# Mutating a minibinder against a DUF559 domain-containing protein

Target, a DUF559 domain-containing protein: MDDLAERLAELTFAGLTQDEVTGRIIDEVAAWGLARGWRVYRRAPSVVRLPPPMDKQHSVLDVALARPAAPPIVVEVDHTDRRRTVDKLLAEAEAGRIAVWIRWGPGRFNEPPAPIHMIGLPVTRGQGRYSRRSGPDRPAPTHSAAPPTAGEAAELPLPEAAESPLPEQGGRRL

Starting binder: MTPLERYEKDVREIVKNLPKLLKAFEEAYEKASGEEREELEDILKDGLKSFGIDFAMARNKFKREVAAQ

The two are predicted to dock like this:
Amino acid sequence: MDDLAERLAELTFAGLTQDEVTGRIIDEVAAWGLARGWRVYRRAPSVVRLPPPMDKQHSVLDVALARPAAPPIVVEVDHTDRRRTVDKLLAEAEAGRIAVWIRWGPGRFNEPPAPIHMIGLPVTRGQGRYSRRSGPDRPAPTHSAAPPTAGEAAELPLPEAAESPLPEQGGRRL
Amino acid sequence: MTPLERYEKDVREIVKNLPKLLKAFEEAYEKASGEEREELEDILKDGLKSFGIDFAMARNKFKREVAAQ
């Protein structure tokens, strides 16, 4: 967890929309898992079902990381404080997963209940767009920087097991 | 049954109740207010992602069956 938090602390961007920020964070989590040699799933079924009328469907986790000899890690990335996300992550932890909540935004972040691990990612907001400098005092080089090349590590090898993490992880309800 | 026929059946089962589910969502959305509507929209977005996983699993099952022949 500290390793992921250190990696995310270096993330910088300028003038991104909410969806673009969320995508950048998900990409970084995926790259982190690939660098560890883990199987990385972008969108994985949670043990939590959706409320009626969709109660035959399972809620979807933003990222799941299957590790060979350790519990899976499940990750949710949120801009706002969402009770559904907390409930989902508590259920995932009860099912034996390491639950990670990445919160990002301009304000402070309320601590979730144990055993959820939270990583807070402060951003600044202007004109409905979001920016982040690495470290509290480092100015962003916005006038001279090219946008980072996105997506190079975002493509995940999905070996044969990618389509069914659920049976060993207590996933989708029949 | 051929692998293609089984794949067709699996897809048909996934989409079978989708119109009913969307109608039930629309009815709940019409009755809801601001915060309730935001939550319903989040639930729908989550559910559509879940259907996407179902389609991917059906496709992967088909590919495995063809590869096993």

All structures and changes in binding described here come from computation, not experiment.

## D42→S and K49→M

With the starting binder as parent, D42→S plus K49→M is predicted to be strongly deleterious. In the parent, D42 forms salt bridges with target R82 and R84, while K49 lies against target V60 and the like-charged R43. The mutant cannot be placed reliably. Losing the acid plausibly costs more than relieving the repulsion gains.

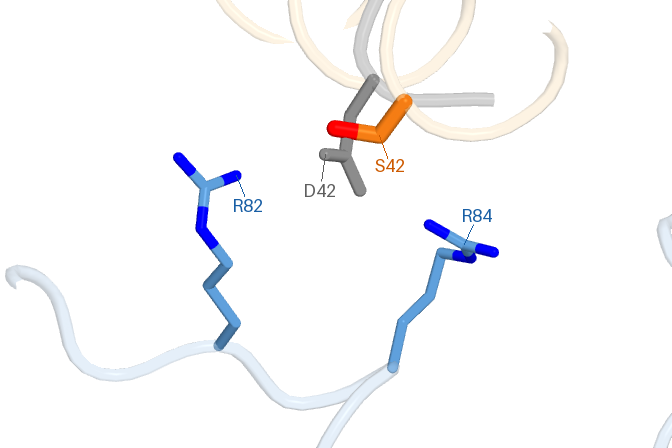
D42→S overlaid on the parent's pose, with the old side chain gray, the new one orange, and target R82 and R84 blue. In every panel, a dashed line is a polar contact in that particular model; the text follows the consensus of the predictions, so the two can differ.

## L21→V and S50→L

Pairing L21→V with S50→L sends computed binding sharply down. Binder L21 normally rests on target P53, and binder S50 hydrogen-bonds to the target's Q57 and H58 backbone. Valine has less reach and leucine lacks a hydroxyl, so either could be responsible, but no trustworthy complex emerges.

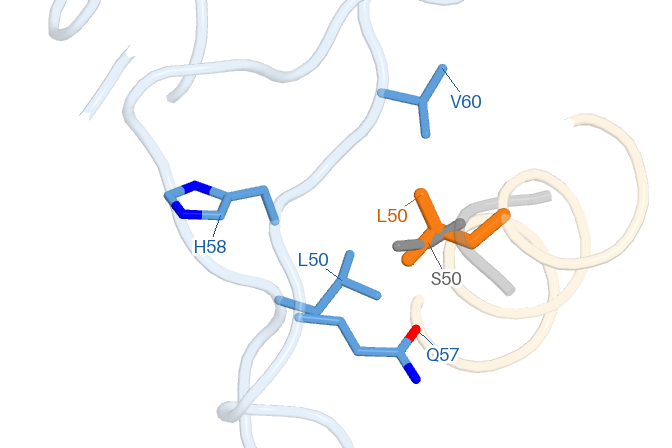
S50→L beside target L50, Q57, H58 and V60.

## K49→F and R64→E

The K49→F, R64→E mutant badly underperforms in silico. Phenylalanine keeps lysine's contacts with target R43 and V60, and binder position 64 has no stable partner before or after. The binder nevertheless shifts, gaining a salt bridge to target R83 while its first helix leaves target P53.

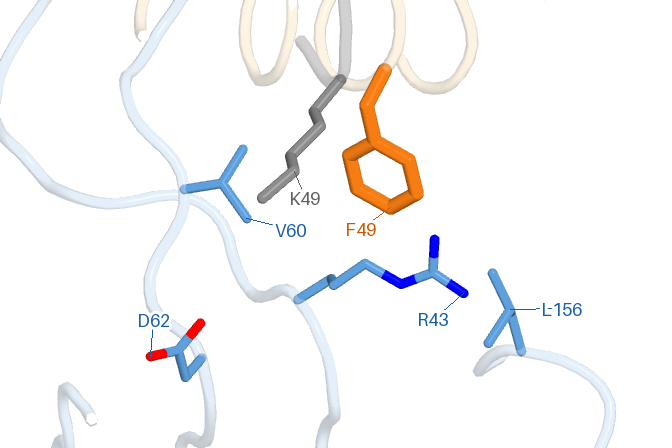
K49→F near target R43, V60, D62 and L156.

## E39→D and S50→Y

With E39→D and S50→Y, the modelled interaction gets much weaker. The parent's E39 only grazes target R84, whereas its S50 makes hydrogen bonds. Tyrosine may be too large for serine's site, although the mutant's placement is too uncertain to confirm this.

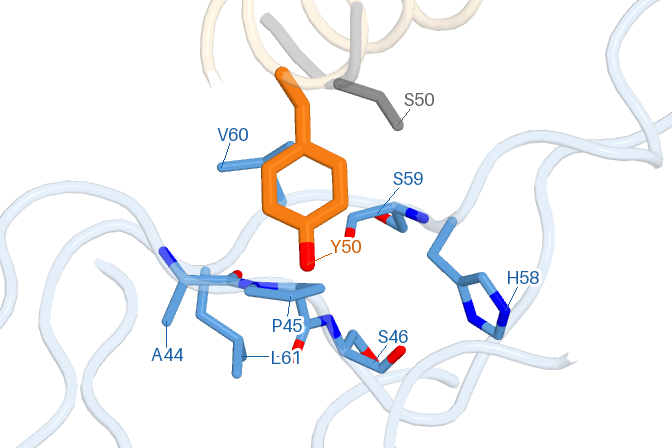
S50→Y overlaid on the parent's pose, among target P45, H58, S59 and V60.

## N60→D and R64→D

Together, N60→D and R64→D are predicted to be very harmful. Neither original residue engages the target steadily, and the aspartates merely brush target G170 and R172. The binder moves and its L21 loses target P53, for reasons the local contacts leave unexplained.

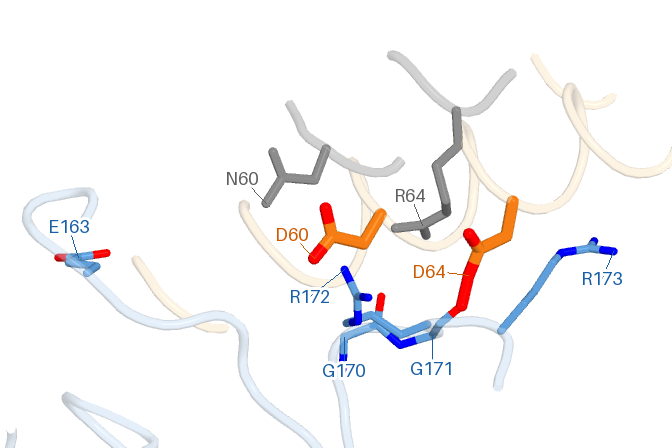
N60→D and R64→D with target E163, G170 and R172.

## I53→F and N60→R

Computed binding drops steeply with I53→F and N60→R. Binder I53 nestles among target R43, A44 and V60; phenylalanine meets target P45 instead, and the new arginine only skims target E155 and L158. The binder is displaced, perhaps because the ring fits poorly where isoleucine sits.

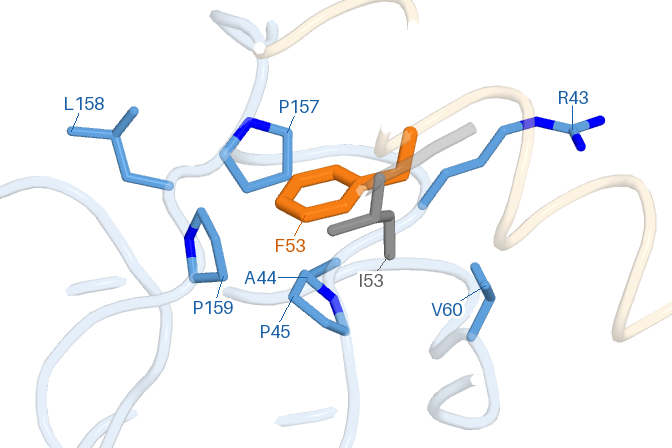
I53→F with target R43, A44, P45 and V60.

## D42→E and R59→W

Combining D42→E with R59→W is predicted to be highly deleterious. The mutant has no dependable binding geometry. Glutamate retains the charge facing target R82 and R84, but its extra length may misalign the salt bridges. The tryptophan could also contribute, though the arginine it replaces has no lasting target contact.

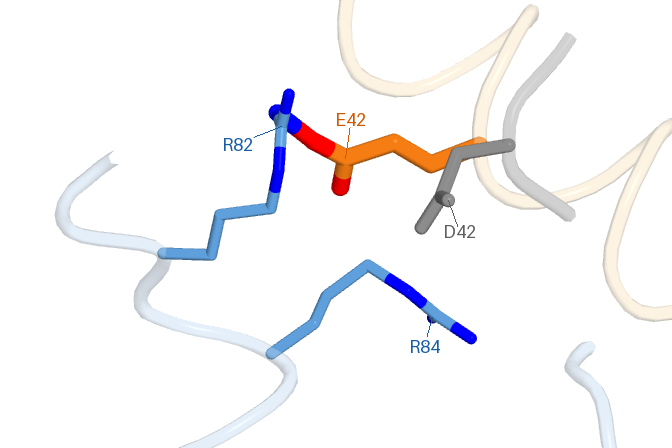
D42→E beside target R82 and R84.

## I43→L and L44→T

The modelled interaction weakens greatly under I43→L and L44→T. In the parent, I43 sits against target P51 and R84, while L44 hardly reaches target M54. The mutant's position is unresolved. Altered branching may spoil the fit, or threonine may destabilize the helix.

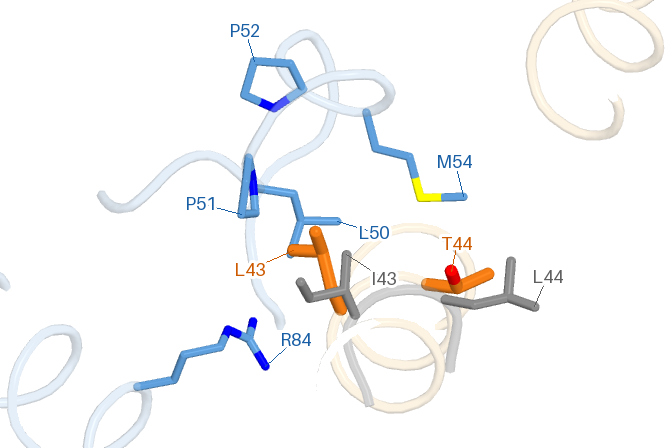
I43→L and L44→T overlaid on the parent's pose, near target P51, M54 and R84.

## L21→Q and D46→E

L21→Q with D46→E is predicted to be beneficial. Glutamine trades leucine's contact with target P53 for target M54 and K56, hydrogen-bonding to the latter's backbone. Glutamate keeps aspartate's hydrogen bonds to the target's S59 and V60 backbone and its salt bridge to target R84. It also pairs with target K88, probably thanks to its extra methylene. Nearby, binder E39 gains a salt bridge to target R84.

Either mutation could account for the gain, and both carry forward in the new parent.

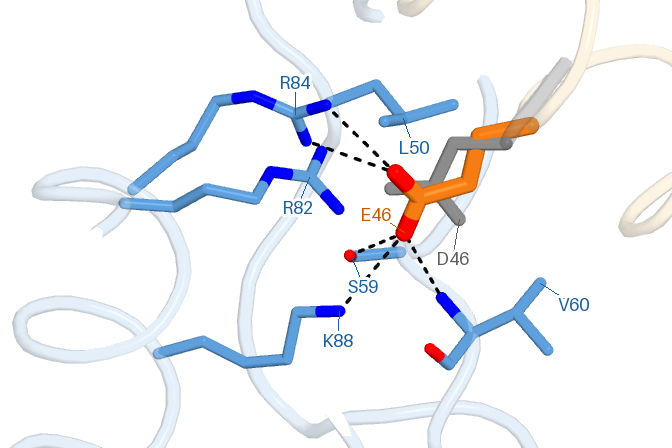
D46→E with target L50, S59, V60, R84 and K88.

## K20→E and M57→Q

The K20→E, M57→Q pair is predicted to be neutral. Binder position 20 lacks a stable target partner with either charge. At binder position 57, methionine's contact with target E163 gives way to glancing ones around target P45, P159, A162 and E163. Neither mutation is kept.

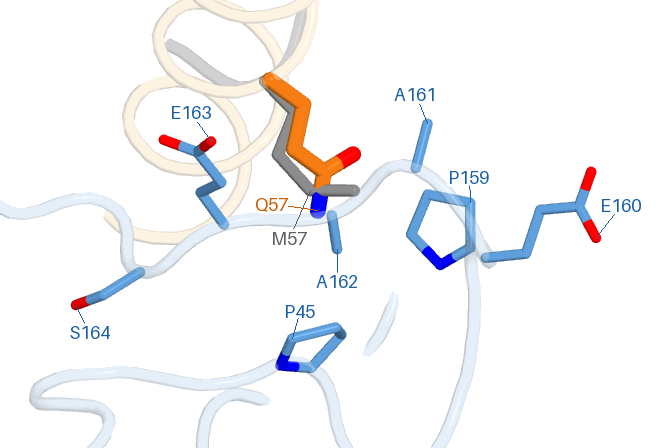
M57→Q near target P45, P159, A162 and E163.

## G47→A and S50→H

Computed binding goes up with G47→A and S50→H. Where glycine scarcely meets the target, alanine settles against target M54 and Q57; it also generally favors helices. Histidine preserves serine's hydrogen bond to the target's H58 backbone and gives up the one to target Q57, while lying against target P45, Q57 and H58. Binder Q21 now hydrogen-bonds to the target's Q57 and P53 backbone in place of the K56 backbone.

Fuller packing against this target loop is a likely explanation, though the two contributions cannot be separated. This mutant becomes the parent.

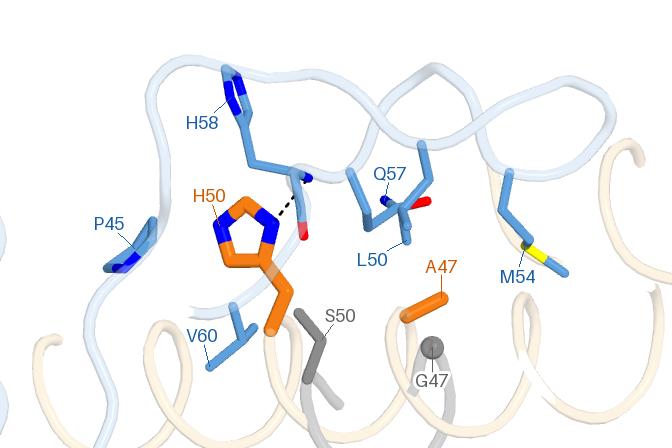
G47→A and S50→H with target P45, M54, Q57 and H58.

## L40→Y and A47→E

Adding L40→Y and A47→E makes the modelled interaction far weaker. Leucine only brushes target P53, whereas tyrosine engages the target's P51, M54 and P52 backbone. Glutamate, however, abandons alanine's site at target M54 and Q57, and the binder sits differently altogether. That site may have no room for a long, charged side chain.

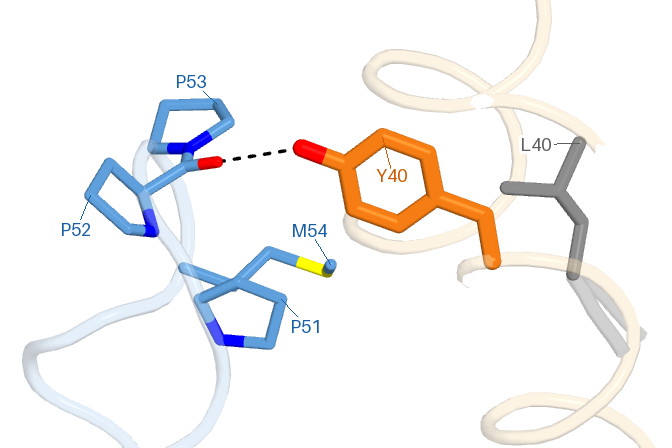
L40→Y beside target P51, P52, P53 and M54.

## F51→Q and M57→L

In silico, F51→Q with M57→L underperforms the parent by a wide margin. Binder F51 normally contacts target Q57, and binder M57 contacts target L158. No reliable complex is obtained. Since M57→Q appears tolerated in the previous parent, losing the aromatic ring is the likelier cause.

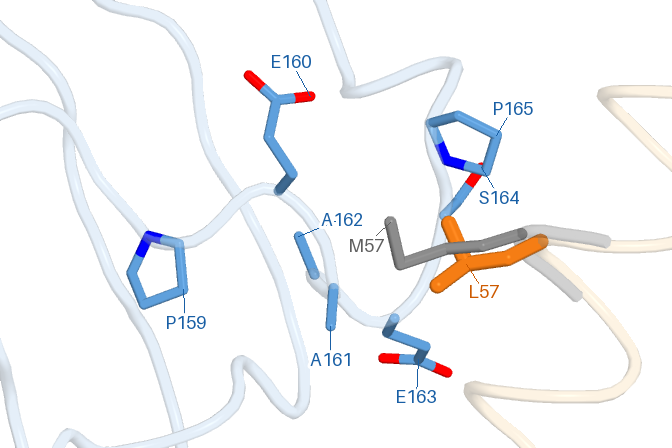
M57→L alongside the target stretch from P159 to P165.

## I53→Q and M57→I

I53→Q plus M57→I is predicted to be severely harmful. The parent's I53 touches target R43, A44, P45 and V60, of which glutamine retains only R43. Binder position 57 loses its hold on target L158, and the binder slips. Reduced nonpolar packing is a reasonable explanation.

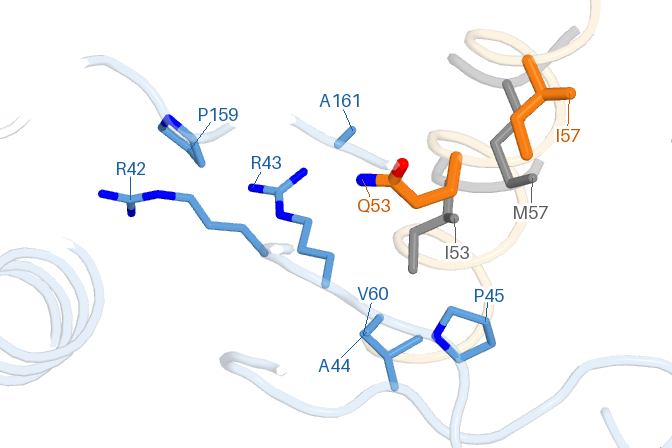
I53→Q and M57→I with target R43, A44, P45, V60 and P159.

## I53→K and N60→D

With I53→K and N60→D, computed binding falls far below the parent's. Lysine hydrogen-bonds to the backbone of target R42 and R43 but forfeits target A44, P45 and V60. Aspartate loses asparagine's faint contacts, and the binder shifts. The new hydrogen bonds apparently fail to offset these losses.

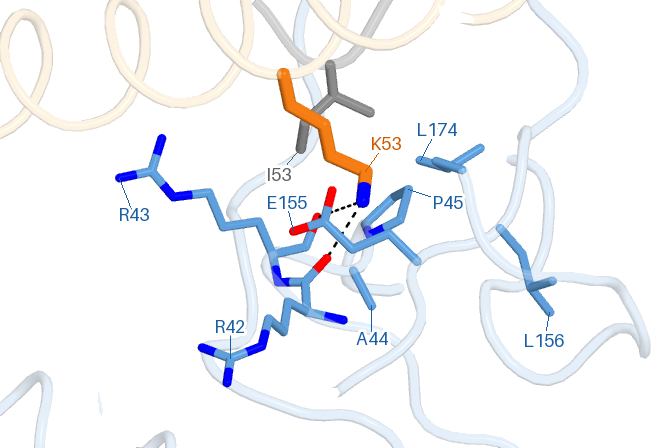
I53→K near target R42, R43, A44 and P45.

## N17→Y and I53→H

The N17→Y, I53→H mutant is predicted to be strongly deleterious. Binder N17 normally lies against target K56, so both mutations put rings into existing contact sites. Histidine may substitute poorly for aliphatic isoleucine, but without a credible mutant complex the cause stays open.

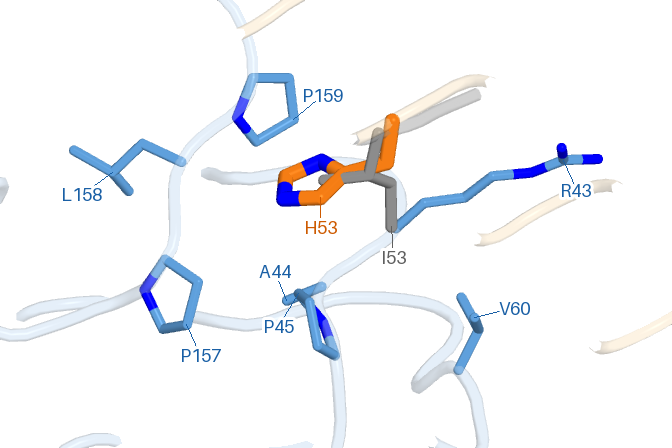
I53→H overlaid on the parent's pose, with target R43, A44, P45 and V60.

## G52→E and I53→T

Under G52→E and I53→T, the modelled interaction gets weaker. Glutamate makes a salt bridge to target R43 where glycine has no steady contact, but threonine only grazes that arginine and loses isoleucine's other partners as the binder shifts. The salt bridge, or threonine's isoleucine-like branching, may explain why this setback is milder than the others involving I53.

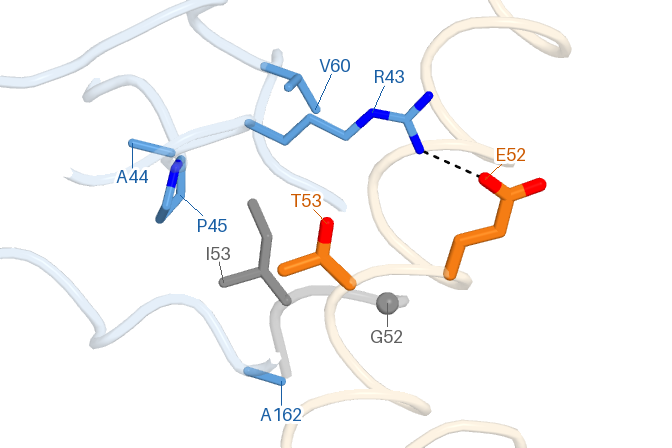
G52→E and I53→T with target R43, A44, P45 and V60.

## The resulting design

The best design carries L21→Q, D46→E, G47→A and S50→H. It far outperforms the starting binder in silico, and its interface is predicted with confidence.

Final binder: MTPLERYEKDVREIVKNLPKQLKAFEEAYEKASGEEREELEDILKEALKHFGIDFAMARNKFKREVAAQ

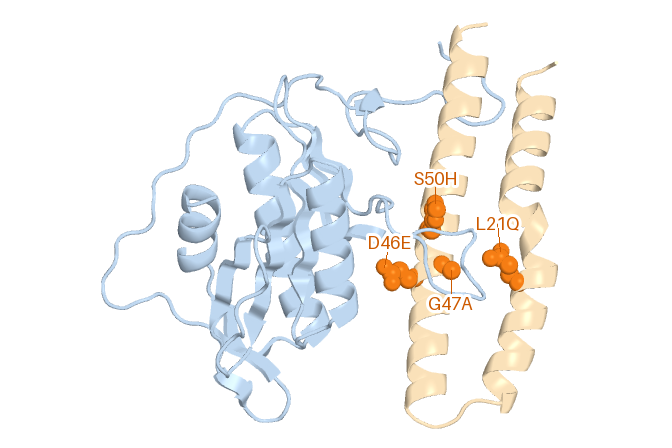
The final complex, with the target pale blue, the binder pale orange and the mutated side chains as orange spheres.

## What this target wants

The predictions favor a second binder helix that presents acids to the target's basic patch: E39 to target R84, D42 to target R82, and E46 to target R84 and K88, with further hydrogen bonds to target S59 and V60.

Along the target loop from R43 to S59, they favor closely fitted binder side chains: isoleucine at 43 and 53, small alanine at 47, histidine at 50 with its hydrogen-bonding ring, and phenylalanine at 51. From the binder's first helix, Q21 adds hydrogen bonds, while N17 and F25 add packing.

They disfavor aromatic, polar or charged replacements for binder I53, leucine or tyrosine at 50, glutamate at 47, and serine or glutamate at 42. Because mutations come in pairs, these preferences are inferences, best supported at I53. Across the mutants, new contacts that come with a displaced binder do not improve predicted binding.